Q: The target is a Roadblock/LC7 domain-containing protein from Haloferax: MASVNGPGPDSDVAMDAIRETAEGAVSLVAVYGATAFDLFHVGETVREAFGSRDELVAHLSSLAEETRREFMERGLFSGLSPVQNSVEYRFEERDDYGVLQVYCGGRGMLLFVEPDEPVEPLVRTASQLLGGM

The starting minibinder is: SELEELLRKKGKAKPDAERDPPVLRIVIRRGRSVVIAFRVGRRVYAAKFKATSEEISEIIERIRELRREYAAANA

Modelled complex:
């Protein structure tokens, strides 16, 4: 039996697509589902800020769970199967960085981006990676 | 259009007291429903509406421009 949402994207393929899409630096890329959390890329600034991989993963897992609960409360996951091409996202921009979380097909992708990074192109790329696997 | 109406109404604006609050937050749900909140200076604006991907991109860029204009005027 395949997993609930199938295998996640290959990290090399995902990073190539994201780097081709992004205009600025992307300092974090992580993919997560119901049972797995994978760090695809951790930039030096992020690595230095958190001190350890375990601390970083704990923080990112908390962000992912918060977003997952928000979307589940609105009924995205209330059906028996998720809609494969349904895309939801949350973007928060702060003075020094942006946090983009894209949900498609029951999986999420989390990115840290530079301020002023175009949002919708990355959402499209992320959703293709999440839904096209 | 939708952004201009939001700025004109300003009835939802109030100070944000949370630690390190976002300057722009947008949530897109199925059916292109948009929930947006953003800050210009000490004012926070919020709205819900439907928009296309192109409209969302235009709204985000206009908000960023507005914030840059505010920063320049208050430097």
């Amino acid at each position: 039996m395949a997993s609930v949402n199938g295998p996640g994207p290959d990290s090399d393929v995902a990073m190539d697509a994201i780097r081709e899409t992004a205009e600025g630096a992307v300092s974090l890329v992580a993919v997560y589902g119901a049972t797995a959390f994978d760090l695809f890329h951790v930039g030096e600034t992020v690595r230095e800020a958190f001190g350890s991989r375990d601390e970083l993963v704990a923080h990112l897992s908390s962000l992912a769970e918060e977003t997952r609960r928000e979307f589940m409360e609105r009924g995205l996951f209330s059906g028996l199967s998720p809609v494969q091409n349904s895309v939801e996202y949350r973007f928060e921009e702060r003075d020094d960085y942006g946090v983009l979380q894209v949900y498609c097909g029951g999986r999420g992708m989390l990115l840290f981006v530079e301020p002023d990074e175009p949002v919708e192109p990355l959402v499209r790329t992320a959703s293709q990676l999440l839904g096209g696997m | 259009s939708e952004l201009e109406e939001l700025l004109r109404k300003k009835g939802k604006a109030k100070p944000d007291a949370e630690r390190d609050p976002p300057v722009l937050r947008i949530v897109i749900r199925r059916g292109r429903s948009v929930v947006i909140a953003f800050r210009v200076g000490r004012r926070v604006y919020a709205a819900k509406f439907k928009a296309t991907s192109e409209e969302i991109s235009e709204i985000i860029e206009r908000i960023r421009e507005l914030r840059r204009e505010y920063a320049a005027a208050n430097a």

Where do they meet?

A: The binder's first strand pairs with the target strand around Tyr89, Phe91 and Glu93, while its second helix faces an acidic stretch from Asp116 to Glu120. Every verdict on binding comes from a predicted interface score, and the structures too are computed, not measured.

Q: What does lysine in place of the binder's Arg29 do?

A: This first-strand arginine lies against target Glu70, Phe71 and Arg74. The modelled interaction is essentially unchanged. Lysine loses that packing and stays near the like-charged Arg74, suggesting those contacts matter little.

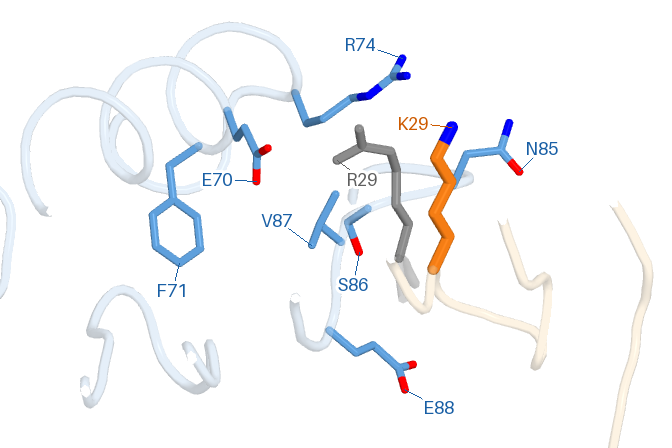
Lysine (orange) in place of Arg29 (gray), with target residues including Glu70, Phe71 and Arg74 in blue. The close-ups each come from a single predicted structure, whose polar contacts are dashed; the text goes by what most predictions agree on, which may be fewer bonds.

Q: And tyrosine in place of Leu24?

A: Leu24 begins that strand, pairing its backbone with target Glu93. Tyrosine is expected to reduce affinity sharply. No reliable pose emerges; perhaps the large ring fits poorly.

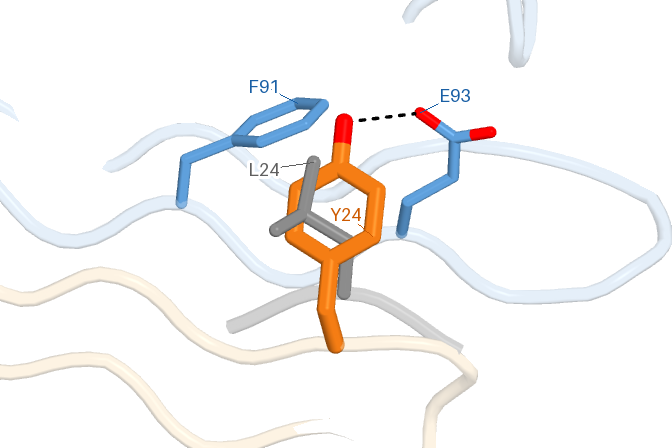
Tyrosine in place of Leu24, with target Phe91 and Glu93.

Q: What about valine in place of Arg64?

A: From the second helix, Arg64 forms a salt bridge with target Glu93 and hydrogen bonds to the backbone of Asp116 and Glu117. The variant is far inferior by the score. Its placement is uncertain, plausibly because a short, nonpolar side chain can make none of those bonds.

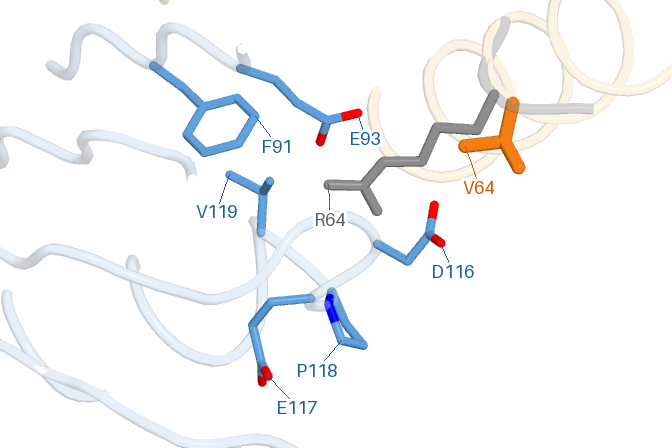
Valine in place of Arg64, overlaid on the earlier pose, with target Glu93, Asp116 and Glu117.

Q: And lysine in place of Arg64?

A: The same bonds are at stake, and the modelled interaction gets much weaker, with no dependable pose. Charge alone seems insufficient: arginine's branched tip can bond to several partners in a geometry lysine cannot copy.

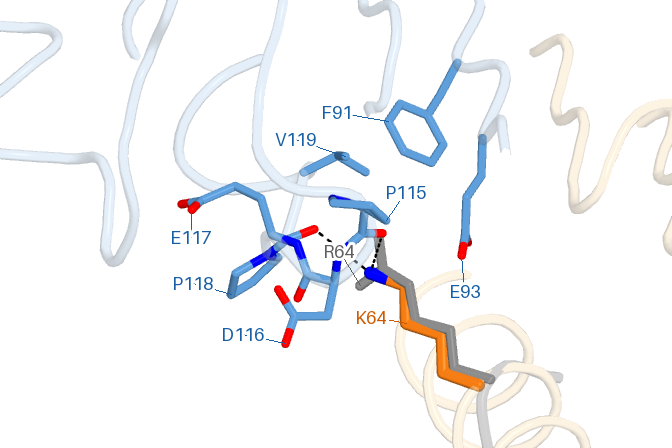
Lysine in place of Arg64, with target Glu93, Asp116 and Glu117.

Q: Suppose valine in place of Ile56, phenylalanine in place of Arg64 and glycine in place of Arg67?

A: These helix residues contact target Glu120, Glu93 and Asp95, respectively. This is expected to be a far weaker binder, and it cannot be placed reliably. Removing both salt bridges may be responsible, though the mutations' effects cannot be separated.

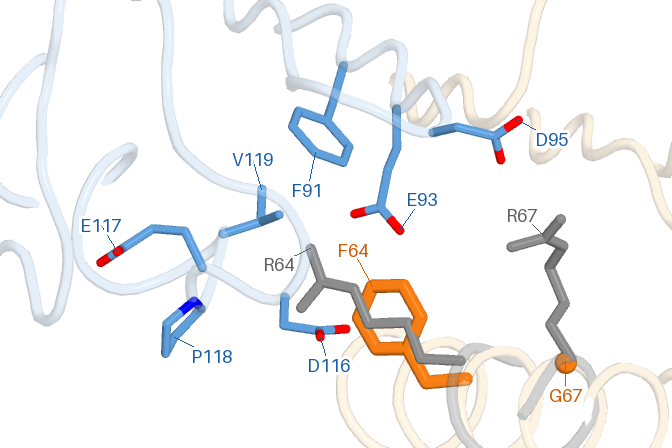
Phenylalanine in place of Arg64 and glycine in place of Arg67, overlaid on the earlier pose, with target Glu93, Asp95 and Asp116.

Q: How does phenylalanine in place of Leu24 fare?

A: Leucine provides backbone pairing with target Glu93. The mutation is expected to reduce affinity. The pairing survives and the ring rests on target Phe91 and Glu93, but binder Arg29 leaves Phe71. Taken with tyrosine, this suggests aromatic bulk is unwelcome here.

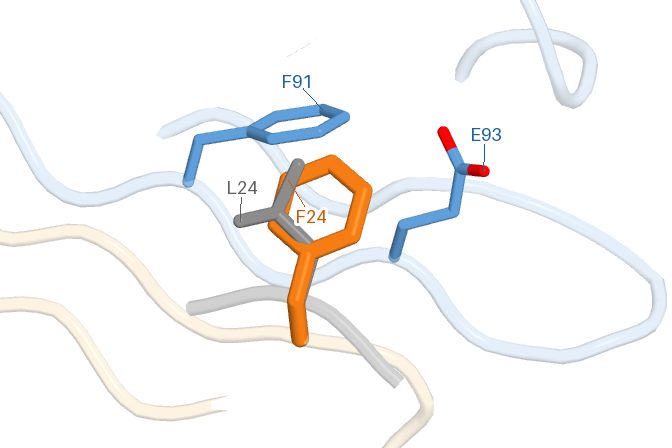
Phenylalanine in place of Leu24, with target Phe91 and Glu93.

Q: What of valine in place of Ile26, glutamate in place of Arg30 and lysine in place of Arg64?

A: Ile26 pairs with target Phe91, Arg30 touches Ser86 and Glu88, and Arg64 bridges to Glu93. By the score, the combination is far inferior, and its pose is unresolved. The lysine was damaging alone and could explain this.

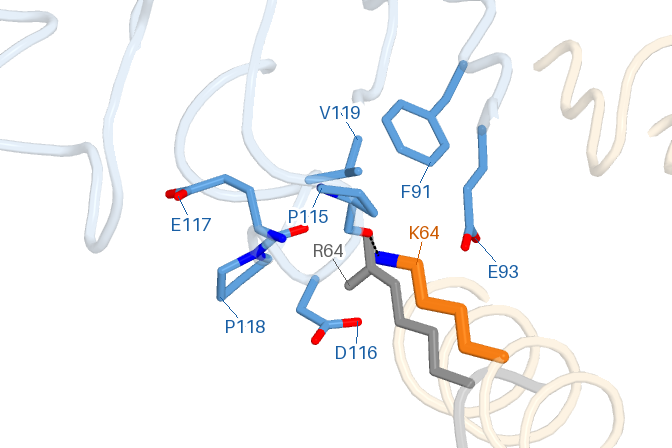
Lysine in place of Arg64, with target Glu93 and Pro115 through Val119.

Q: What happens with leucine in place of Pro15?

A: Pro15, in the first helix, has no lasting target contact. Leucine is expected to enhance affinity, and this variant becomes the current lead. It also stays off the target, while binder Pro22 gains contact with Arg94 and binder Ile26 loses packing against Phe91. Removing proline may steady the helix; the contacts offer no clear explanation.

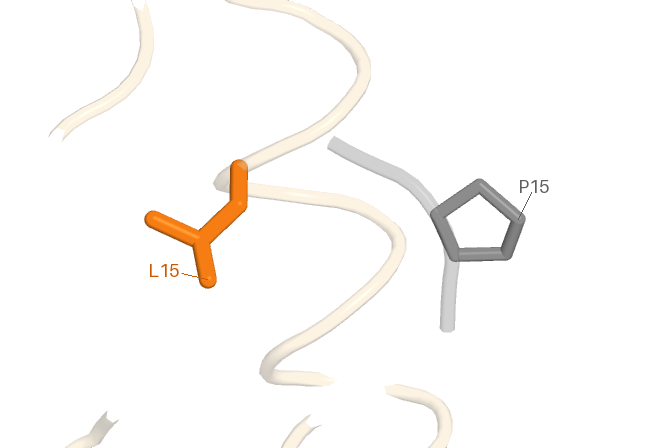
Leucine in place of Pro15, the old binder overlaid on the new pose, with no target residue nearby.

Q: And serine in place of Pro22?

A: This loop proline rests on target Glu92 and Arg94. The modelled interaction gets weaker. Serine only grazes Glu93 and Arg94, and binder Asp20 loses a hydrogen bond to Arg94, so proline's rigid ring probably positions the loop.

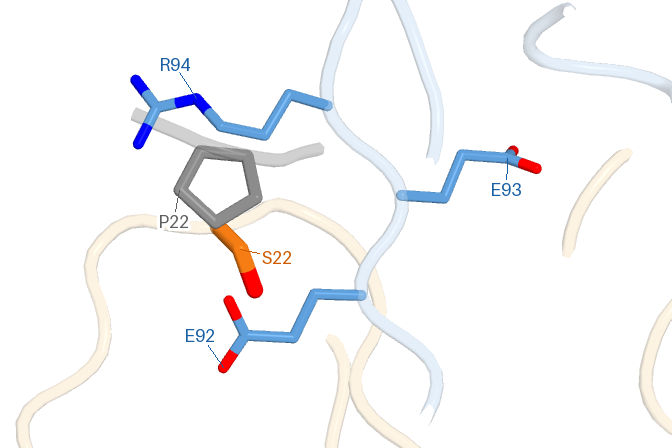
Serine in place of Pro22, with target Glu92, Glu93 and Arg94.

Q: What about glutamine in place of Arg67?

A: Arg67 makes a salt bridge with target Asp95. A much weaker binder is expected. No trustworthy pose appears, suggesting that this arrangement depends on the charge pair.

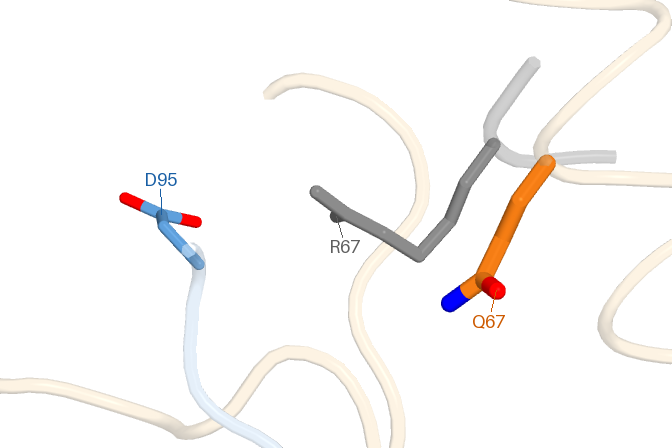
Glutamine in place of Arg67, with target Asp95.

Q: And asparagine in place of Ser33?

A: Ser33, on the second strand, makes no consistent target contact. The variant is superior by the score and becomes the current lead. Asparagine makes none either, but binder Ile26 regains its packing against target Phe91, so the effect may be indirect.

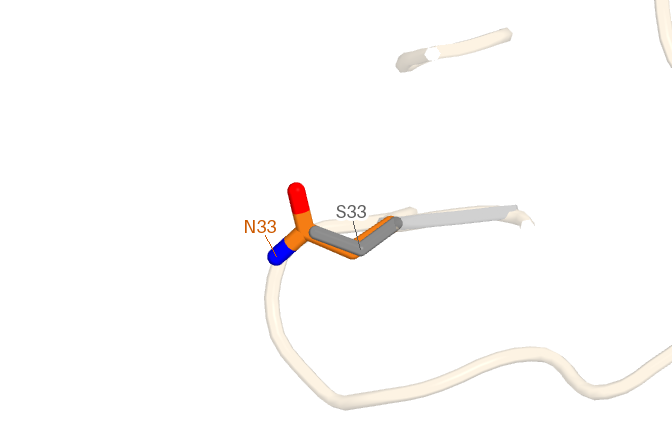
Asparagine in place of Ser33, with no target residue nearby.

Q: What does leucine in place of Arg25 do?

A: This first-strand arginine forms a salt bridge with target Glu92, close to the like-charged Arg90. The mutation is expected to reduce affinity greatly. The pose shifts: Leu25 pairs with target Glu93 and Val27 with Phe91, while binder Asp20 and Pro22 lose contacts. The new pairing apparently does not repay those losses and the missing salt bridge.

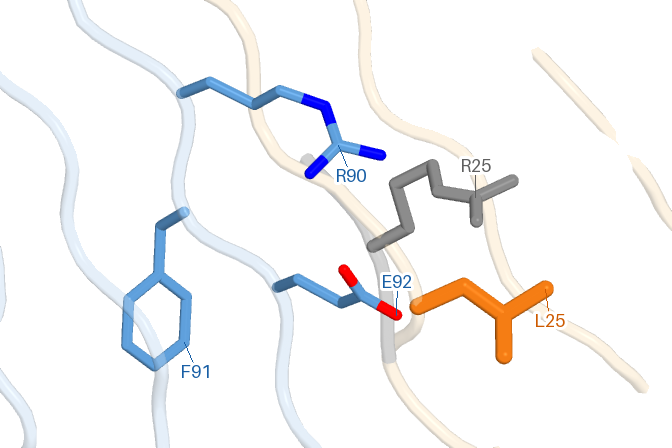
Leucine in place of Arg25, with target Arg90, Phe91 and Glu92.

Q: And asparagine in place of Leu24, leucine in place of Arg25 and valine in place of Ile56, together?

A: In the current lead, Leu24 touches target Phe91 and Glu93, Arg25 bridges to Glu92, and Ile56 lies against Glu120. The modelled interaction gets stronger, and all three mutations carry forward.

The strand pairing slips by one residue, with Leu25 opposite target Glu93. Asn24 keeps a backbone bond to Glu93 and adds a hydrogen bond to Asp95, Val56 still touches Glu120, and binder Lys14 gains a salt bridge to Glu70. Since Leu25 alone fared badly, one or both companions presumably compensate, perhaps through asparagine's extra bond, but neither is tested alone.

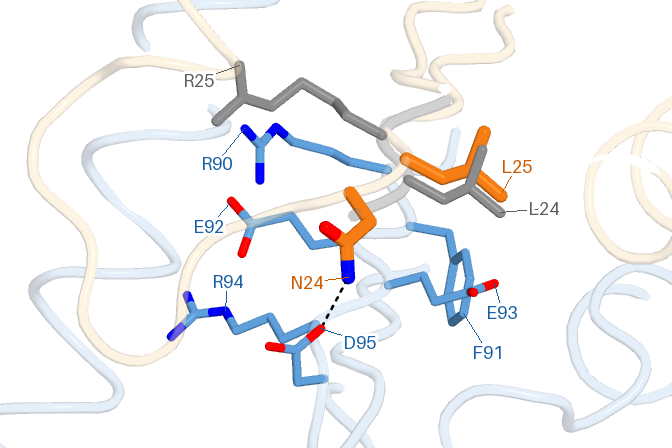
Leucine in place of Arg25 and asparagine in place of Leu24, with target Arg90 through Asp95.

Q: How about alanine in place of Lys10?

A: From the first helix, Lys10 leans on target Gly75 and Leu76. Predicted affinity stays level, so the current lead stands. Alanine just brushes target Arg90, and binder Lys14 loses Glu70, suggesting these helix contacts are dispensable.

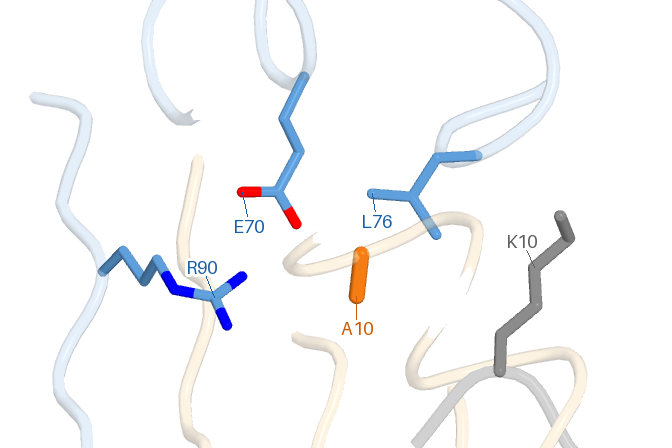
Alanine in place of Lys10, the old binder overlaid on the new pose, with target Glu70, Leu76 and Arg90.

Q: What of valine in place of Lys10, arginine in place of Ile26 and lysine in place of Glu61?

A: Lys10 touches target Gly75 and Leu76, Ile26 now skims Arg90 through Glu92, and Glu61 grazes Asp116 and Pro118. The variant scores about the same and is not kept. Arg26 bridges to target Glu92 but sits near Arg90, so attraction and repulsion may cancel. Val10 and Lys61 find no steady partner.

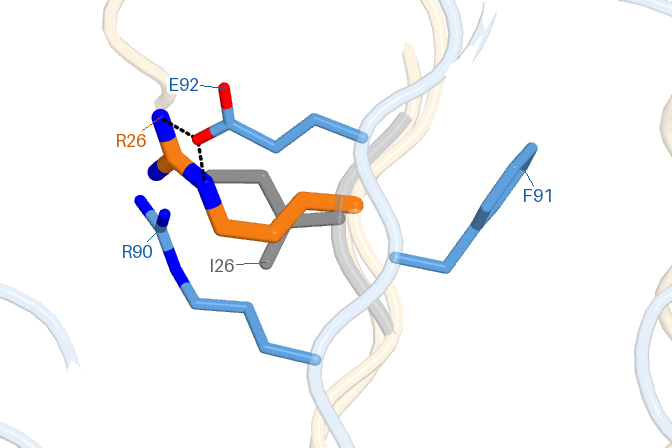
Arginine in place of Ile26, with target Arg90, Phe91 and Glu92.

Q: And lysine in place of Ser57?

A: Ser57, on the second helix, sits against target Glu120. Little change in affinity is expected, and serine stays. Lysine touches Glu120 and Pro121 without forming a salt bridge, which may be why its charge adds little.

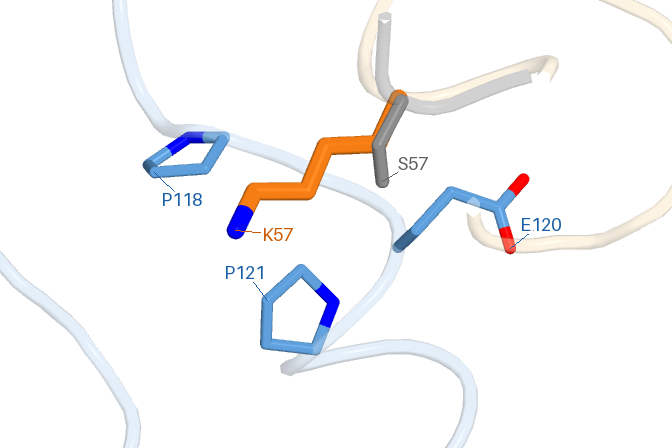
Lysine in place of Ser57, with target Pro118, Glu120 and Pro121.

Q: What about valine in place of Arg29?

A: Arg29 now pairs with target Tyr89 and bridges to Glu120. The modelled interaction is comparable, leaving the current lead in place. Valine keeps the backbone bond and packing with Tyr89, which seem to matter more than the charge.

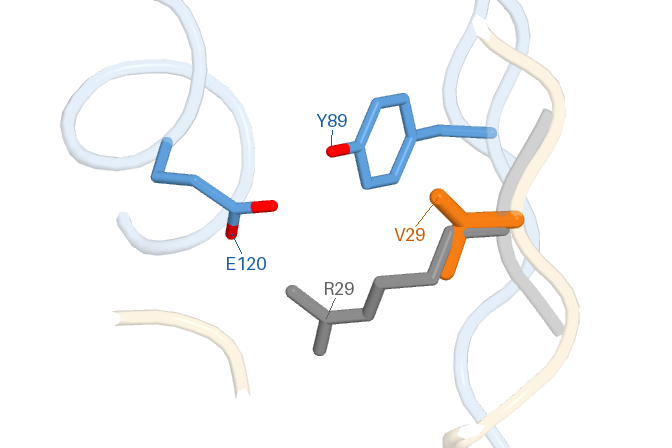
Valine in place of Arg29, with target Tyr89 and Glu120.

Q: And histidine in place of Arg30?

A: Arg30 bonds to the backbone of target Phe71 and forms a salt bridge with Glu88. By the score it is roughly a tie, so arginine remains. Histidine touches Glu88 and hydrogen bonds to it, apparently an adequate substitute.

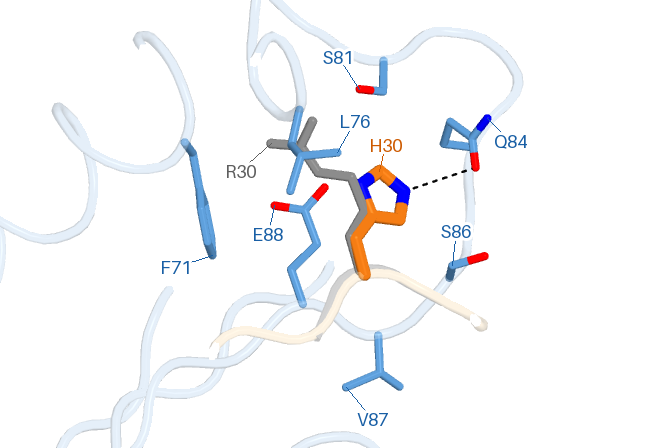
Histidine in place of Arg30, with target residues including Phe71 and Glu88.

Q: Which design comes out best?

A: The one carrying Leu15, Asn24, Leu25, Asn33 and Val56, which has a confidently modelled interface and is expected to be a far stronger binder than the start: SELEELLRKKGKAKLDAERDPPVNLIVIRRGRNVVIAFRVGRRVYAAKFKATSEEVSEIIERIRELRREYAAANA

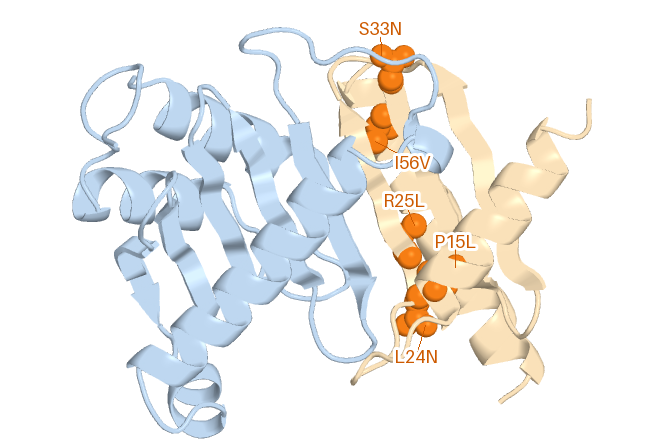
The final complex, with the target pale blue, the binder pale orange and the mutated side chains as orange spheres.

Q: So what does this target want from a binder?

A: The predictions favor a strand that extends the target's sheet, with binder Leu25, Val27 and Arg29 pairing with target Glu93, Phe91 and Tyr89. Beside it, nonpolar Ile28 and Val35 cover the target's Phe71, Leu76 and Phe77. Leucine at binder position 25 is favored in company with polar Asn24 and Val56, but not alone.

They also favor arginine at binder position 64, reaching target Glu93 and the backbone from Pro115 to Glu117, along with Leu15 and Asn33, whose benefit may be indirect. Binder positions 10, 29, 30 and 57 tolerate the substitutions tried.

Judging from the earlier pose, they argue against aromatic rings at position 24 and against giving up Pro22, Arg64 or Arg67, although of those three only Arg64 remains in the final interface.